# Mutations in a minibinder against the electron-transfer subunit of dihydroorotate dehydrogenase B

The target was the electron-transfer subunit of bacterial dihydroorotate oxidase (dihydroorotate dehydrogenase B).

Target sequence: MNEFSSFDQPVMMKIDKIIDESNGTKSFMFRHKLDYDPGQFIMVWLPGIDEKPFAVSYLEDDFFGITVLERGKFTKLLHKMKPGDRIGIRGPFGHGYSFPDSIKNGKGGACVIGGGCGMASVTVLIERLQENNPTILMGASTSTSLFFKNRYKDITLFTDDGSEGIKGYPTDVLEDLHNQHKYDIIYTCGPEIMMSKVYEFCKKHDIQFEASLERYMKCGIGICGQCVCDGQMVCKDGPVFDLQALSKMDDFGKYSLLKSGKRVSLNEYADWRSC

Starting binder: MREALRKLREAVEYVRRHDTPVEYVEYMLHRAKVAYDAVAASDDPDAPAMLPELSDMIRFFEDVLERAAQ

Modelled complex:
Amino acid sequence: MNEFSSFDQPVMMKIDKIIDESNGTKSFMFRHKLDYDPGQFIMVWLPGIDEKPFAVSYLEDDFFGITVLERGKFTKLLHKMKPGDRIGIRGPFGHGYSFPDSIKNGKGGACVIGGGCGMASVTVLIERLQENNPTILMGASTSTSLFFKNRYKDITLFTDDGSEGIKGYPTDVLEDLHNQHKYDIIYTCGPEIMMSKVYEFCKKHDIQFEASLERYMKCGIGICGQCVCDGQMVCKDGPVFDLQALSKMDDFGKYSLLKSGKRVSLNEYADWRSC
Amino acid sequence: MREALRKLREAVEYVRRHDTPVEYVEYMLHRAKVAYDAVAASDDPDAPAMLPELSDMIRFFEDVLERAAQ
Repeated sequence: MNEFSSFDQPVMMKIDKIIDESNGTKSFMFRHKLDYDPGQFIMVWLPGIDEKPFAVSYLEDDFFGITVLERGKFTKLLHKMKPGDRIGIRGPFGHGYSFPDSIKNGKGGACVIGGGCGMASVTVLIERLQENNPTILMGASTSTSLFFKNRYKDITLFTDDGSEGIKGYPTDVLEDLHNQHKYDIIYTCGPEIMMSKVYEFCKKHDIQFEASLERYMKCGIGICGQCVCDGQMVCKDGPVFDLQALSKMDDFGKYSLLKSGKRVSLNEYADWRSC
Repeated sequence: MREALRKLREAVEYVRRHDTPVEYVEYMLHRAKVAYDAVAASDDPDAPAMLPELSDMIRFFEDVLERAAQ
């Protein structure tokens, strides 16, 4: 085990169980202890194929799981795997969500907002926040994209098309909720447009804010190897960033609006279910 | 880049001295290829000098895997 300390080598783990979460989304469980903080990520290695980052969506003392949306070649191959098959796991890596003193005392108000696949990145956080009775808001394009809705008793659901829950976006209700329940911190993961709207809300109201940036995770297979430059260490400084860090980023909220074909525009965010 | 190269050198030396699980050698080959691509894309003036060594490491790991398949 320790003979390979030159690199963080993957631990080859057997898939213990597979859960169908929704259309095109599966969770993969591993009977293995993982010392994981909410908002960190792990690297999943398919030998001979590639290595990709994932958030941990299930965490207990003796097992953990990841949630995988089938979108491309790597995730299609992963979706064809069966219990008993082995994949490589490295990690955890990255800077997870923080817990201010008011939250740690169990007295402070917390709100957690998950959008689309970003919901998988906040599940362990929600479970860590049980003593705070967090407000949980989940948005998706349509009802079949709402997964984990049965995991939490007091979740408020939003769909763009109104097929389930409230028609609209989680951000539509933030003013009213904050007037009723003063929040010390709002935690987010989801489409960058959603997170930038929550960012502006938190800035306006002096609320602490943290966001997990999905695209930094997607660039992340070589992030540790590519992050040799000072101050651009995404795997060290993210994927979770607070309001102050986000205010210093060149492309947060800017490039999500560009029509370059490499980034999602605001118009494409409105059409996200067709993507 | 230089840290990744140092770690790859250590991995090559370890694999030369020990019967190494196939999965570890497969992973080291993956990391060597990622390092090669990063160095090949780099503007660092020292980067071109690193490519022959990285190519040799890739070949080394490939040879180990080929022998293990026999």

All structures and binding effects were computed, not measured, and may be mistaken.

## Y24I/Y27N

In the starting binder, the initial template, Y24 lay against target F4 and Q9. Y27 touched target P10, W45, E51 and R90, hydrogen-bonding to the last two. Y24I/Y27N was predicted to weaken binding. The variant could not be placed reliably on the target. Losing two aromatic rings probably cost packing, although their contributions were not separated.

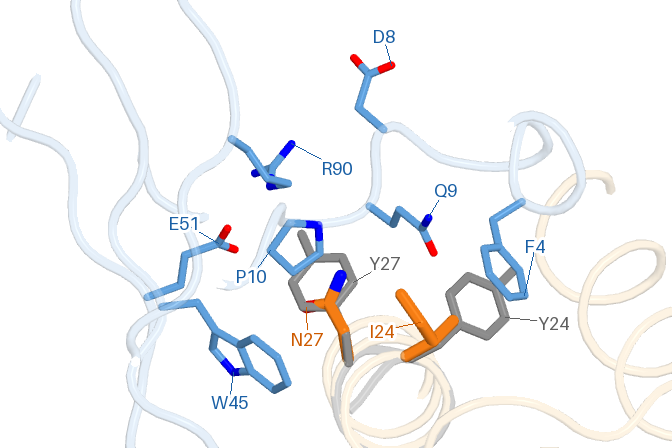
Y24I/Y27N overlaid on the template's pose, with old side chains gray, new ones orange, and target residues including F4, Q9, W45 and R90 blue. These views use one predicted model apiece and draw its polar contacts as dashes; the text counts only contacts that most of the models share.

## K7N/Y24W

K7N/Y24W replaced a lysine resting on target S6 and F7 and the tyrosine beside target F4 and Q9. The predicted effect on binding was negative. No dependable binding geometry emerged, leaving the cause unresolved.

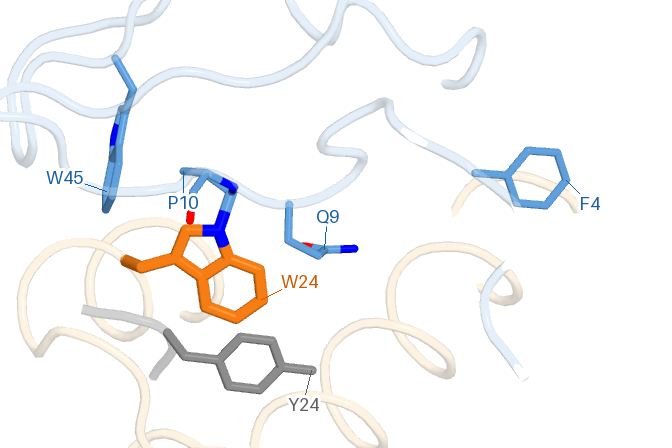
Y24W with target F4, Q9, P10 and W45.

## E26M

Binder E26, in helix 2, lay against target W45. For E26M, the prediction was greatly enhanced binding, and this variant became the template. M26 touched both W45 and P47 of the target, while binder A4 gained contact with target I223. A flexible, nonpolar side chain probably suited the tryptophan and proline surface better than a carboxylate did.

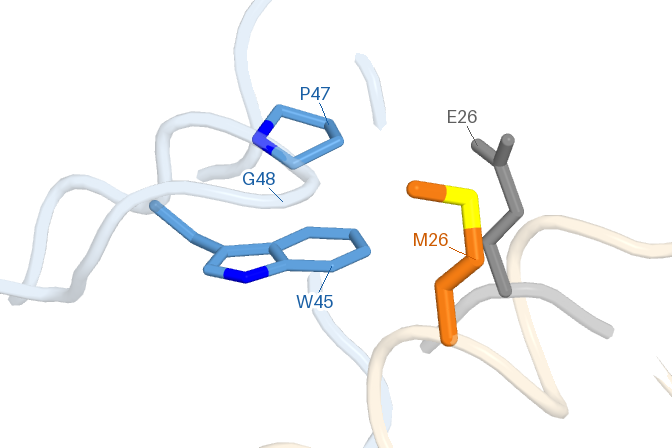
E26M with target W45, P47 and G48.

## M26F/R31Y

Binder M26 covered target W45 and P47, and R31 sat near the like-charged target R90. The M26F/R31Y variant was predicted to perform far worse than the template. Its placement was uncertain. Rigid rings may have fitted poorly where flexible chains had been, but neither mutation was tested alone.

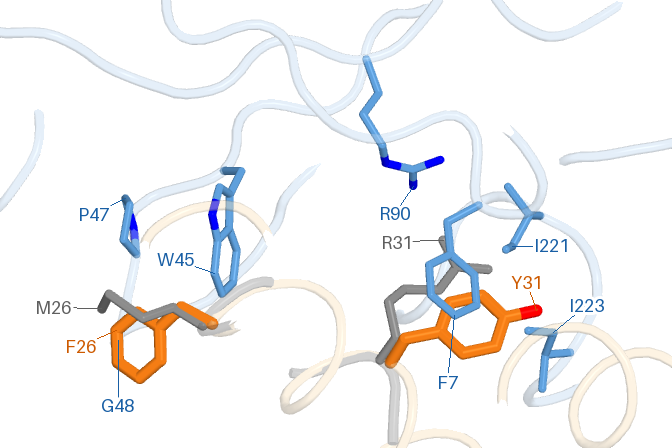
M26F/R31Y with target residues including F7, W45, P47 and R90.

## A4E/Y24S

Binder A4 touched target I223, and Y24 still met target F4 and Q9. The A4E/Y24S variant was expected to bind better and became the template. E4 kept the I223 contact, whereas S24 only grazed Q9. Binder A11 and R31 gained contacts with target F4 and I221, respectively. Removing the bulky ring may have let the helices settle differently, though E4 could also have contributed.

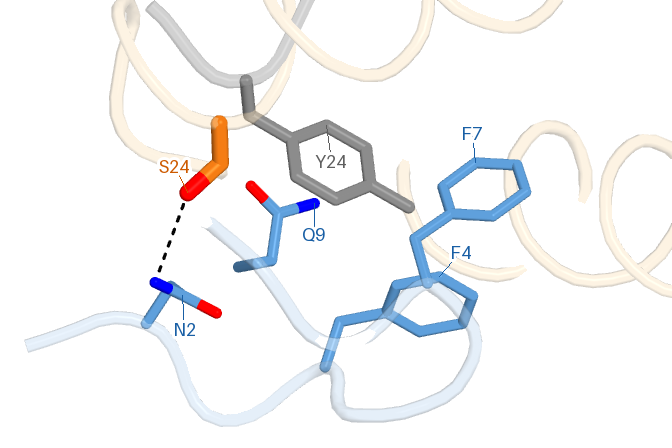
Y24S with target N2, F4, F7 and Q9.

## K7N/S24Q

Binder K7 rested on target S6 and F7, while S24 scarcely reached target Q9. K7N/S24Q strengthened predicted binding, and both mutations were carried forward. N7 touched S6 and hydrogen-bonded to its backbone, Q24 packed against Q9, and binder R31 formed a salt bridge with target D8. The two amides plausibly suited this polar stretch of loop. K7N had also appeared in an unfavorable pair with Y24W, so its own value remained uncertain.

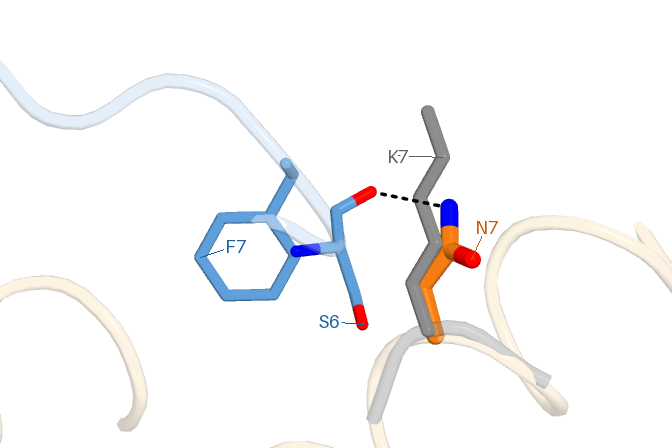
K7N with target S6 and F7.

## M28Y

Binder M28 lay against target F4 and F7. The computed effect of M28Y on binding was negative. Y28 retained both contacts and binder N7 reached F7, but helix 1 lost the packing of E10 on target S6, that of A11 on target F7, and the hydrogen bond from Y14 to the target N2 backbone. The larger ring may have shifted the target loop relative to that helix.

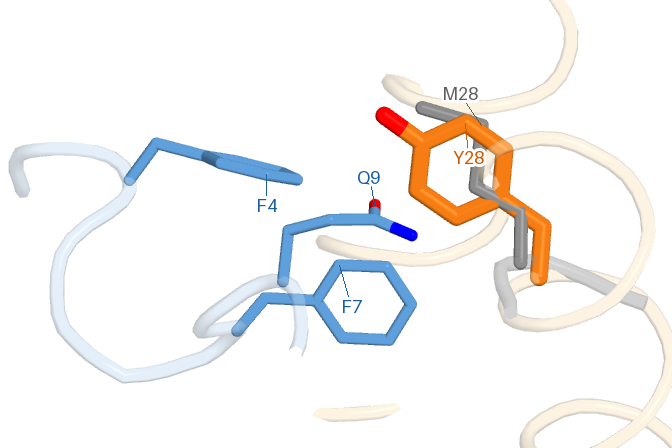
M28Y with target F4, F7 and Q9.

## M1L/Y27W

Binder M1 brushed target I223. Y27 contacted target F7, Q9, P10, W45, E51 and R90, with hydrogen bonds to the last two. The prediction for M1L/Y27W was sharply reduced binding. L1 made no persistent contact. W27 hydrogen-bonded to the F7 backbone in place of E51 and R90, and binder N7 and E10 lost their hydrogen bonds to target S6. This rearrangement probably accounted for part of the decline.

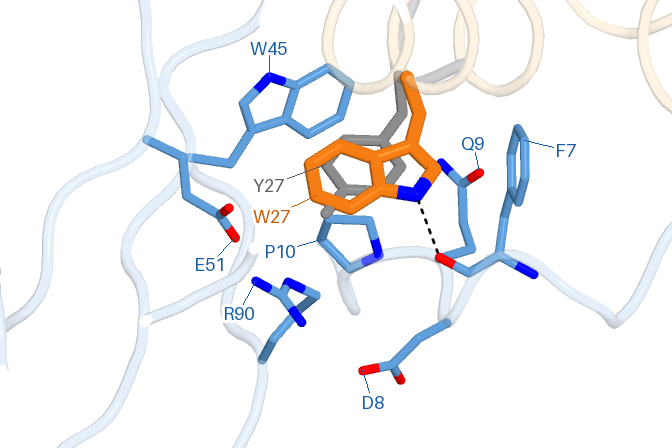
Y27W, from the M1L/Y27W variant, with target residues including F7, W45, E51 and R90.

## Y27W

Y27W alone replaced the tyrosine bonded to target E51 and R90, leaving binder M1 intact. In the model, this variant performed worse than the template. W27 preserved the packing, but the hydrogen bonds to E51 and R90 again disappeared, as did those from helix 1 to target S6. New bonds from W27 and binder R31 to the target F7 backbone apparently did not compensate, suggesting that tyrosine's hydroxyl and size both mattered. M1L may have deepened the preceding loss, though the contacts did not clearly show how.

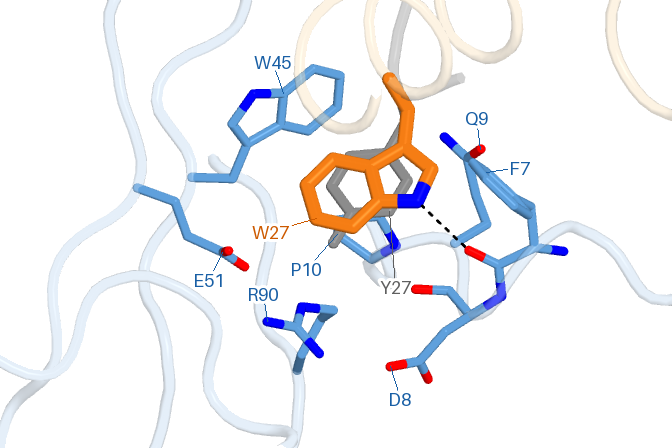
Y27W with target residues including F7, P10, W45, E51 and R90.

## E4P

Binder E4, early in helix 1, touched target I223. The E4P variant was expected to bind less well. P4 kept that interaction, so the contacts offered no explanation. Proline lacks a backbone amide hydrogen and may have disturbed the helix.

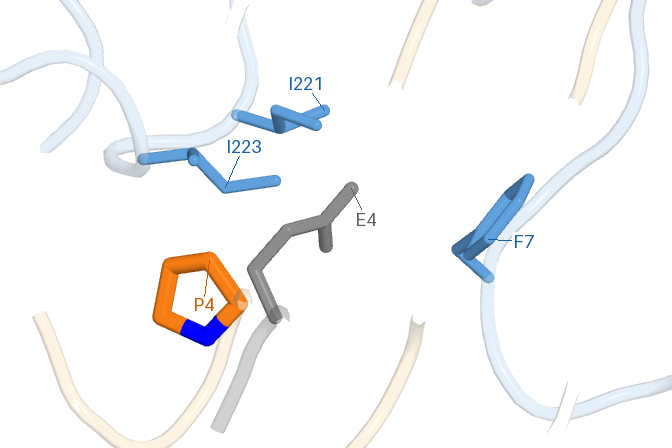
E4P with target F7, I221 and I223.

## N7Q/Q24N

Binder N7 hydrogen-bonded to the target S6 backbone, and Q24 lay against target Q9. N7Q/Q24N, which lengthened one amide and shortened the other, weakened predicted binding. Q7 kept the bond and reached target F7, while N24 added a backbone hydrogen bond with Q9. However, binder R31 lost its salt bridge to target D8, Y14 its bond to target N2, and E10 its packing on S6. These indirect losses may have outweighed the local gains.

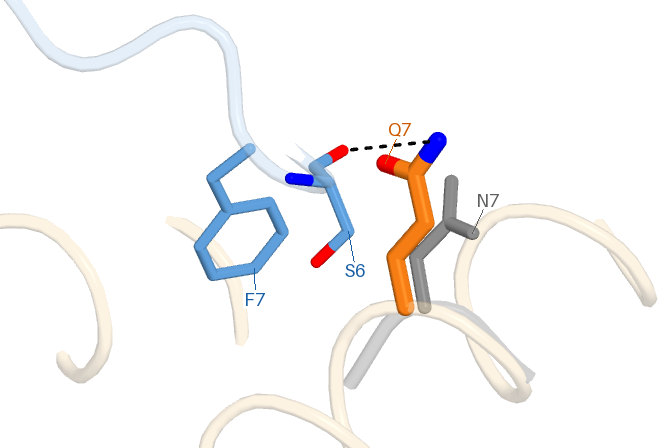
N7Q with target S6 and F7.

## A11I/R31I

Binder A11 sat against target F4 and F7. R31 touched target F7 and paired with target D8, close to target R90. The modelled effect of A11I/R31I on binding was strongly negative. Both isoleucines kept the phenylalanine contacts, and I11 also reached target E3, but the salt bridge and the hydrogen bonds to target S6 vanished. Crowding at position 11, loss of charge at position 31, or both could have been responsible.

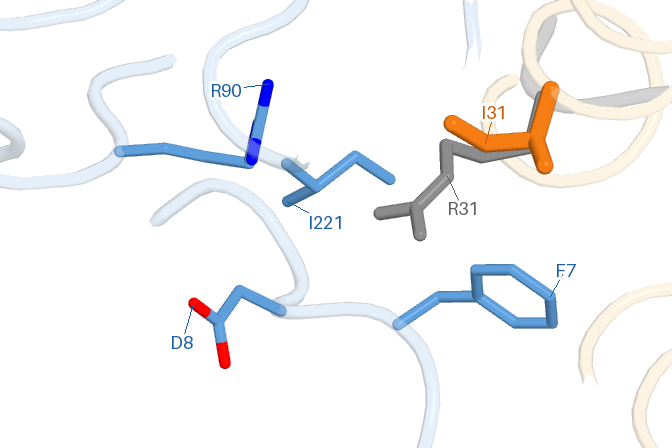
R31I with target F7, D8, R90 and I221.

## H18S

H18, in a binder loop, made only glancing contact with target M1 and N2. The prediction for H18S was essentially unchanged binding, and the template was retained. S18 had no lasting target contact, and binder N7 gained one with target F7. Position 18 appeared to be peripheral.

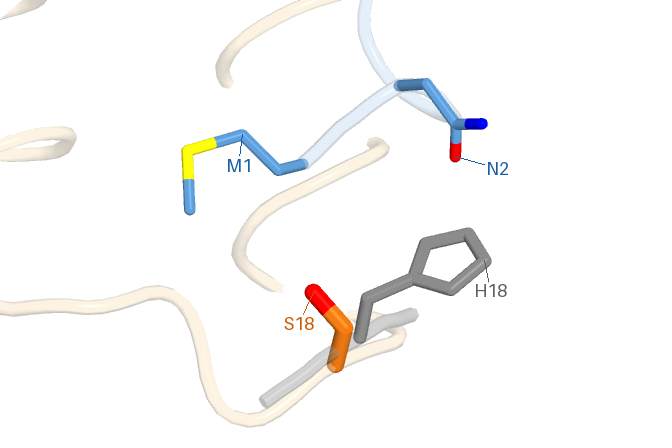
H18S with target M1 and N2.

## Q24E/R31E

Binder Q24 met target Q9, while R31 engaged target F7 and D8 near target R90. The Q24E/R31E variant was predicted to perform far worse than the template. No reliable complex was obtained. The added negative charge may have been repelled by target D8 and E51, outweighing any attraction to R90.

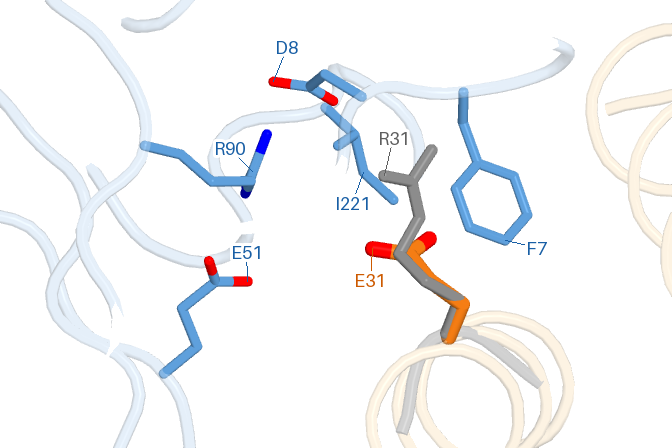
R31E overlaid on the template's pose, with target F7, D8, E51, R90 and I221.

## Q24I/Y27G

Binder Q24 touched target Q9, and Y27 linked the target's N-terminal loop to its W45, E51 and R90. The Q24I/Y27G variant was expected to bind far more weakly. Its position on the target was undetermined. Glycine removed the ring and hydroxyl and may have destabilized helix 2, although Q24I could have shared in the loss.

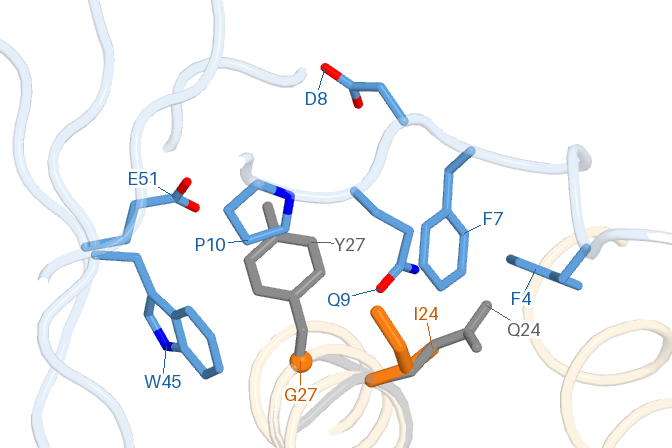
Q24I/Y27G overlaid on the template's pose, with target residues including Q9, P10, W45 and E51.

## The final design and what the predictions favor

The best design was A4E/K7N/Y24Q/E26M relative to the start. It was predicted to bind far better than the starting binder, and its interface was modelled with confidence.

Final binder: MREELRNLREAVEYVRRHDTPVEQVMYMLHRAKVAYDAVAASDDPDAPAMLPELSDMIRFFEDVLERAAQ

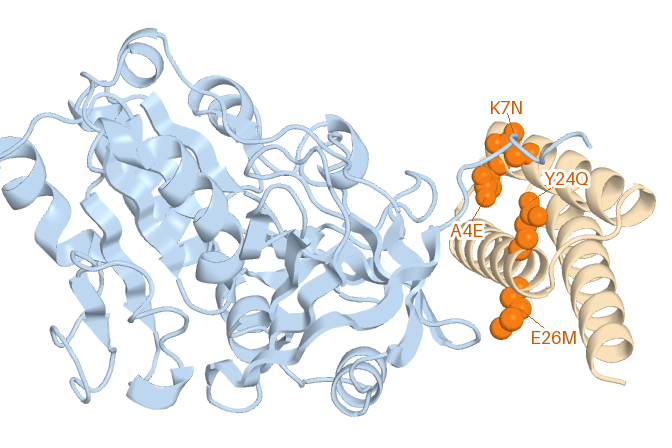
The final complex, with the target pale blue, the binder pale orange and the side chains that differ from the start as orange spheres.

On binder helix 2, the predictions favored tyrosine at 27, packed against target P10 and W45 and hydrogen-bonded to target E51 and R90. Methionine at 26, over target W45 and P47, gave the only gain traceable to one mutation. Methionine was also preferred to tyrosine at 28, against target F4 and F7. Around this core, binder Q24 met target Q9, while binder E23 and R31 formed salt bridges with target R86 and D8, respectively.

On helix 1, the favored design offered polar N7 and E10 to target S6, a small A11 to target F4 and F7, and Y14 to the target N2 backbone. Preferences at positions 7, 11, 24 and 31 rested on paired mutations, and positions 10, 14 and 23 were never varied.

The predictions disfavored glutamate at 26, proline at 4, larger side chains at 27 or 28, and every variant that replaced Y27 or R31. Overall, they favored flexible nonpolar side chains against the target's aromatic residues, with the central tyrosine and the polar bonds to the target's N-terminal loop preserved.